# Side-chain swaps in a minibinder against a DUF2491 domain-containing protein

The site on this DUF2491 domain-containing protein posed a problem of mixed chemistry. Its strands presented aromatic and aliphatic side chains among charged ones, many of them acidic, so a binder had to cover nonpolar surface while accommodating charges and exposed backbone. All structures and binding outcomes here were predicted computationally, and none was measured in an assay.

Target sequence: MFNTLKALFRATTEKPPEPNTGRPVAAGLPMGISQEDLEGLRLDGRVNIKLIGLRAHPDALFRWNDDDYHHIAAVGHVDLGQGAHLVRFYLDNDTWLQANIENGQVLEYKLFDFYRVAHLSDAEFDSLINGEDKQPDSIGAQTVSLTSTTEEARSCTYQRVWGDGDSLWSPPVVFEEQVMTTESVSARHVTHHAMLYERTIEGAERMEYLLLSAESDGEGSFMVVHNVGVDVASVDIDAM

Starting binder, 80 residues: MSEEERKLLEEQIEIIRDIREYLYNRGSISEEELEEKFKRLVEIQKELGGDPDIAINEALKVLYKVQLYGGFNLAKFLNQ

The binder met the site mainly through helix 3 and the following loop. A script chose the swaps, all in the binder, and each design was compared with the parent, the best design up to that point.

## The contact face of helix 3

L68→W + N79→Q was inferior by the score. L68 had rested against target Y90 and V179, while N79 only grazed target G220. The variant could not be placed reliably on the target, so its contacts were uncertain, though tryptophan may have been too bulky for the leucine's space.

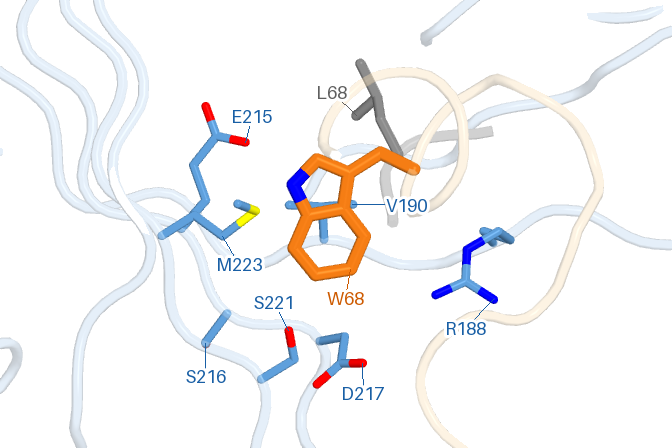
L68→W, with the old side chain gray, the new one orange and target residues, including R188, V190 and E215, blue. In every panel, a dashed line is a polar contact in that particular model; the text follows the consensus of the predictions, so the two can differ.

Y24→L + N57→H + E58→K was predicted to be damaging. N57 had hydrogen-bonded to the backbone of target Y115 and V117, and Y24, in helix 1, had brushed target D92. Lysine might have relieved the like-charge pairing of E58 with target D94, but no dependable binding mode emerged to show it.

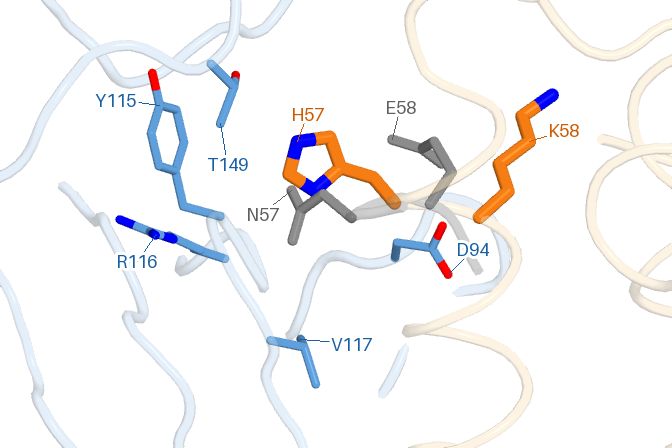
N57→H + E58→K with target D94, Y115, R116 and V117.

The score rated L68→M + L74→I inferior. Both swaps preserved hydrophobicity, yet the modelled complex became uncertain. Shape may therefore have mattered, either beside target Y90 and V179 or where L74 skimmed target S221.

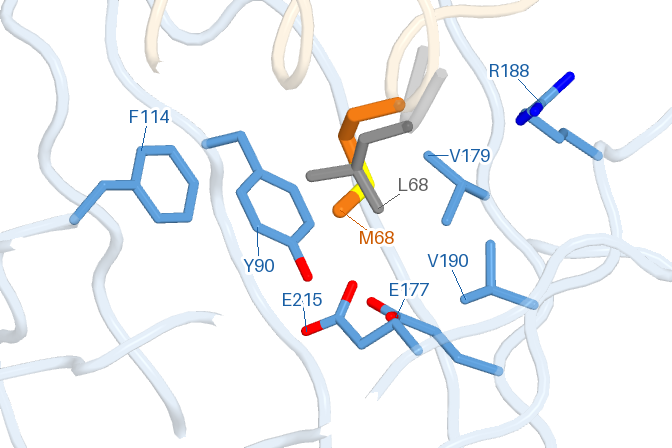
L68→M with target Y90, F114 and V179.

For E58→G + K61→L + L68→Y, the prediction was damaging, with no trustworthy placement. K61 had lain against target F114 and Y115 and hydrogen-bonded to the F114 backbone. Leucine lacks that side-chain donor, glycine tends to weaken helices, and tyrosine added bulk, so any of these could have contributed.

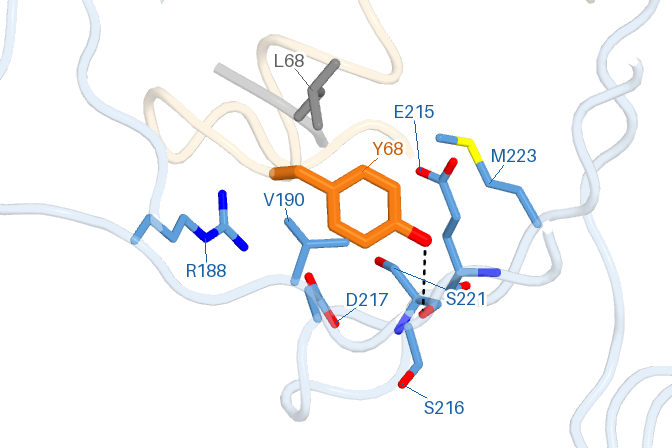
L68→Y with target R188, V190 and E215.

## The end of helix 3 and the binder's loops

R26→K + Q67→F was superior by the score and became the parent. Q67 had touched target D217 and hydrogen-bonded to target S221. Phenylalanine gave up that bond, kept the backbone bond to target R188, and spread across target V190, E215, S216, D217, S221 and M223. K26 formed a salt bridge with target E183, which arginine had only grazed. Broader packing was a plausible cause, although the swaps were not separated.

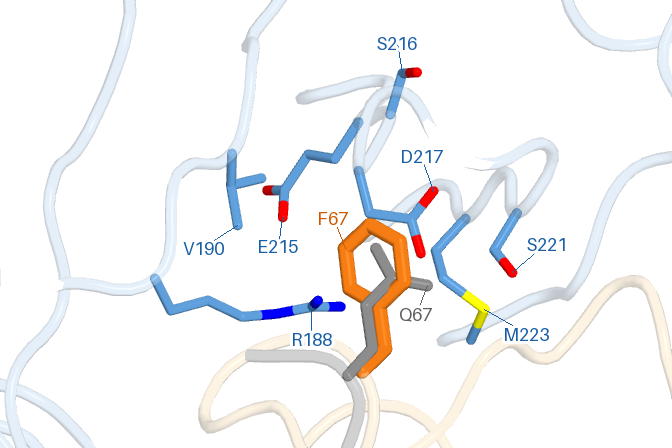
Q67→F with target V190, E215, D217, S221 and M223.

F67→H + G70→Q proved inferior by the score. Histidine retained most of the ring's contacts and hydrogen-bonded to target E215 and S221, while the backbones of Q70 and L68 bonded to target R188. However, position 67 lost target D217, and Y69 lost target A73. The added bonds perhaps failed to repay the cost of burying a more polar ring.

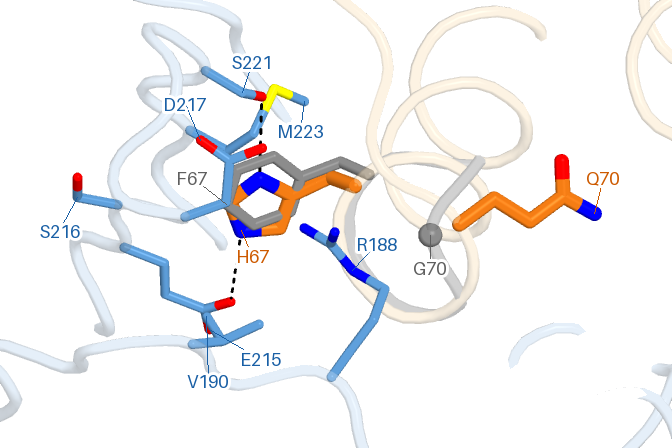
F67→H + G70→Q with target R188, E215 and S221.

Y64→V + F67→W + L74→S was predicted to be severely damaging, and its position on the target was unresolved. Y64 had covered target F114, V117, M223 and V225 and hydrogen-bonded to target E215, a combination beyond valine's reach. The design also enlarged the ring at 67 and altered L74, whose backbone had bonded to target S221.

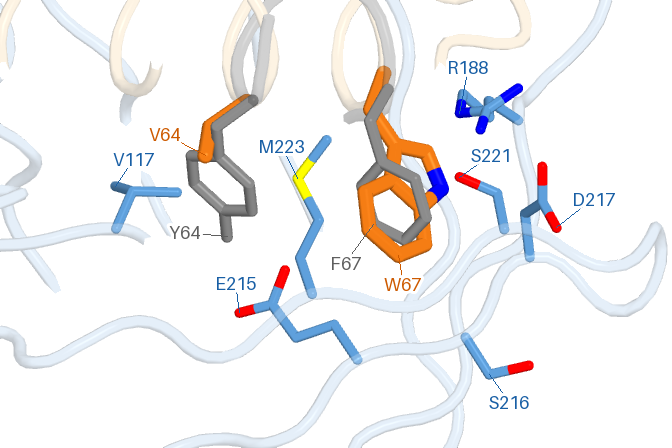
Y64→V + F67→W with target V117, E215 and M223.

K26→R + P52→E + F72→I was predicted to be advantageous and was carried forward. None of the new residues held a stable target contact, and the salt bridge to target E183 disappeared, so it was evidently dispensable. Elsewhere, Y24 reached target A73, L68 regained target V179, and K65 bonded to the backbone of target L91. The benefit may have been indirect.

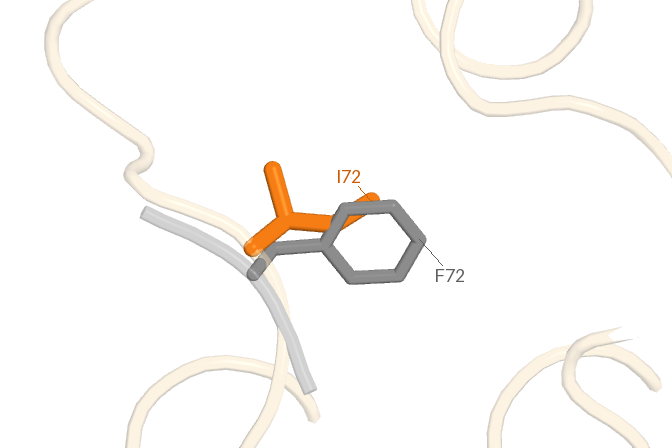
F72→I, with no target residue near enough to draw.

Y64→I + F67→W + L74→N was far inferior by the score and gave no credible complex. Like valine, isoleucine lacked the ring and hydroxyl that Y64 had offered to target F114 and E215. Because positions 67 and 74 changed again too, the cause remained ambiguous.

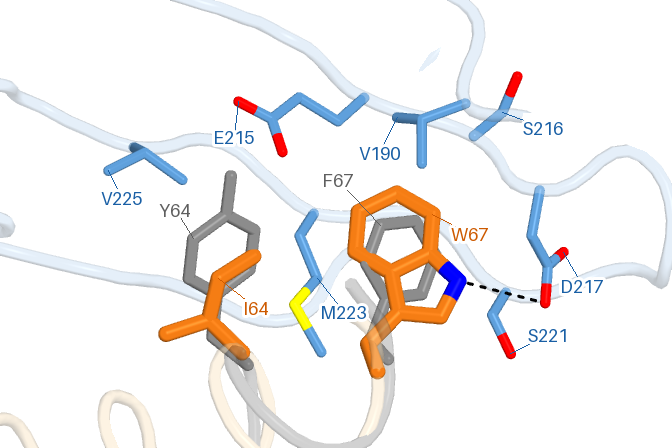
Y64→I + F67→W with target E215, M223 and V225.

## The strand backbone and the rim of the site

With N57→W + K61→R, the design was inferior by the score. Tryptophan leaned on target T149 in place of asparagine's bonds to the backbone of target Y115 and V117. Arginine bonded to the backbone of target F114 and Y115, but no longer packed against F114 and approached the like charge of target R63. Lost bonds and repulsion were both possible causes.

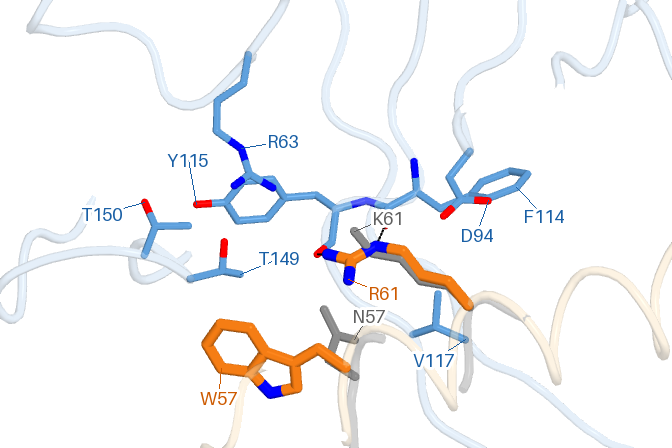
N57→W + K61→R with target R63, F114, Y115 and T149.

I29→M + L78→F was predicted to be tolerated, scoring about the same, and was not adopted. Position 29 made no lasting target contact with either side chain, and phenylalanine simply took over leucine's contact with target H119.

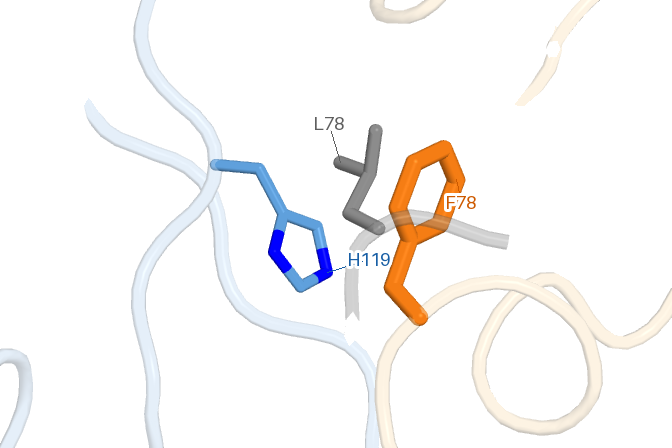
L78→F with target H119.

The prediction for E58→P + F67→W + L74→Q was severely damaging, with no reliable arrangement of the chains. Proline removed the charge near target D94 but probably disrupted helix 3. Tryptophan may also have crowded the surface around target V190 and M223, although it was never tested without swaps at 74 and elsewhere.

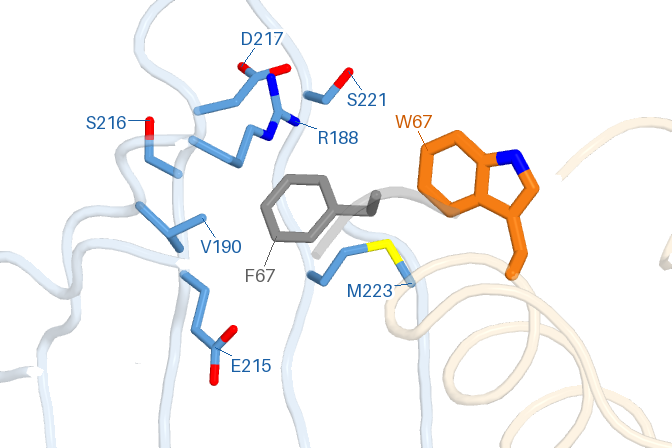
F67→W, laid onto the parent's pose, with target V190, S221 and M223.

D51→P + L78→F scored as superior and became the parent. F78 stayed against target H119, and P51 just reached target E152. E52 gained a salt bridge with target R116 and K61 met target Y115, while Y24, L68 and Y69 lost target A73, V179 and Y90, respectively. Since L78→F had appeared in a neutral design, proline stiffening the loop was a plausible, unproven explanation.

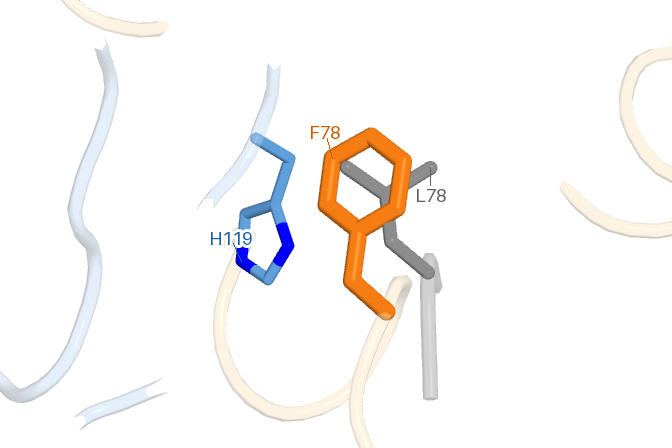
L78→F beside target H119.

## Helices 1 and 2 and the flanking contacts

R20→K + E21→K + I29→M was predicted to be damaging. R20 had formed a salt bridge with target D94, which the shorter lysine did not maintain, and positions 21 and 29 remained without stable contacts. L68 recovered target V179, but K65 lost its bond to target L91. The missing bridge offered the simplest explanation.

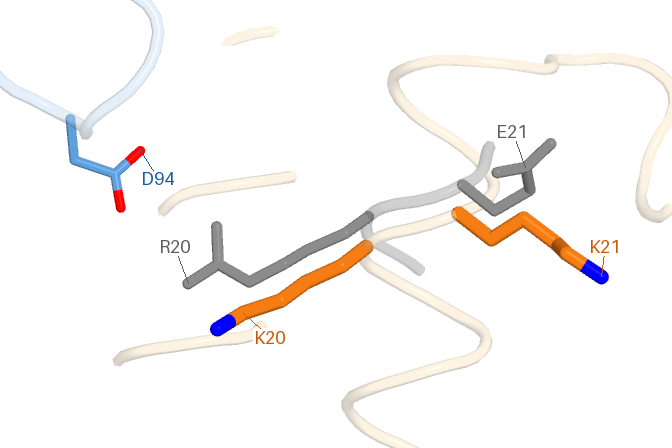
R20→K + E21→K with target D94.

By the score, N57→S + L74→G was far inferior. Both positions disengaged, losing the bonds from N57 to the backbone of target Y115 and V117 and from the L74 backbone to target S221. E52 also lost its bridge, and K61 its packing against target F114 and Y115. Serine was probably too short, and glycine may have loosened the loop.

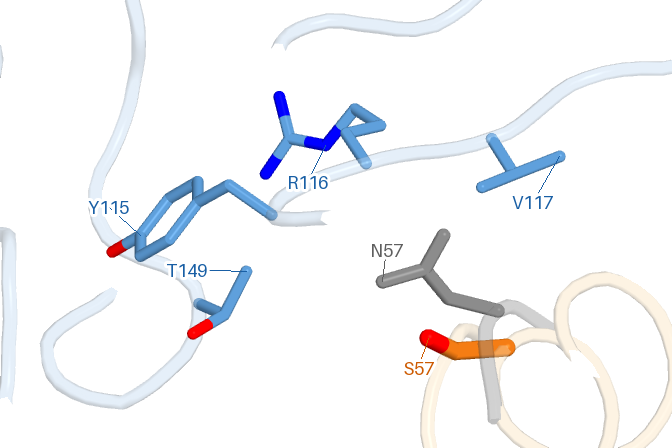
N57→S with target Y115, R116 and V117.

R6→K + F38→L + F77→Y was predicted to be advantageous and was retained. None of these positions contacted the target stably before or after, so direct contacts did not explain the gain. Y24 met target A73, R26 met target E183, and N73 hydrogen-bonded to target D217. Meanwhile, E52, K65 and Y69 lost their links to target R116, L91 and A73, respectively.

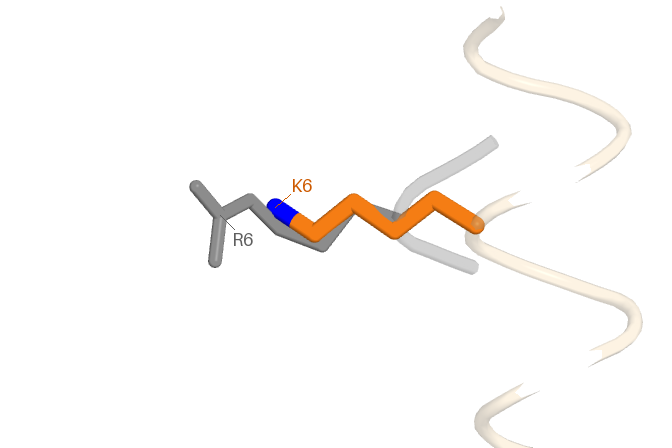
R6→K, with the old binder laid onto the new pose and no target residue near enough to draw.

## The interface as a whole

That last design was the best overall, far superior to the start by the score, with a confidently predicted interface. It carried R6→K + F38→L + D51→P + P52→E + Q67→F + F72→I + F77→Y + L78→F.

Final binder: MSEEEKKLLEEQIEIIRDIREYLYNRGSISEEELEEKLKRLVEIQKELGGPEDIAINEALKVLYKVFLYGGINLAKYFNQ

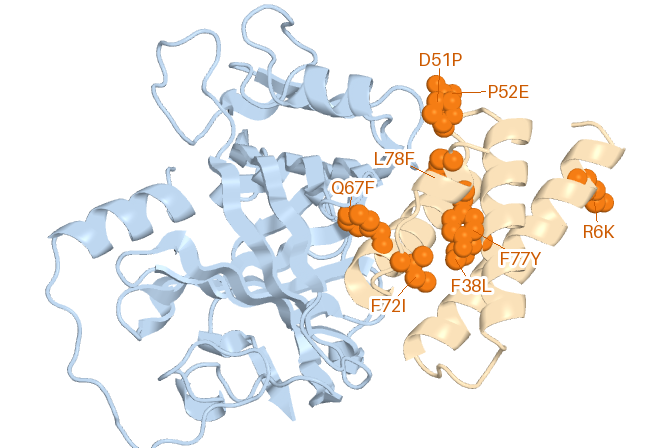
The final complex, with the target pale blue, the binder pale orange and side chains differing from the start as orange spheres.

The predictions favored a hydrophobic core on helix 3: tyrosine at 64 spanning target F114, V117 and M223 and bonding to E215, phenylalanine at 67 near target V190 and M223, and leucine at 68 against target Y90 and V179. Binder L60, Y69 and L74 extended this surface, and either leucine or phenylalanine at 78 suited target H119. Around the core, the predictions favored asparagine at 57 and lysine at 61 for bonding to the target backbone, with R20 and K65 pairing with target D94.

Designs that replaced N57, K61, Y64, L68 or L74, or exchanged F67 for histidine or tryptophan, were always inferior by the score, as were those that changed E58, despite its charge. Because swaps came in groups, these patterns were not verdicts on single residues. On balance, the predictions favored preserving the core's shapes and backbone bonds, avoiding proline or glycine in mid-helix, and varying the periphery.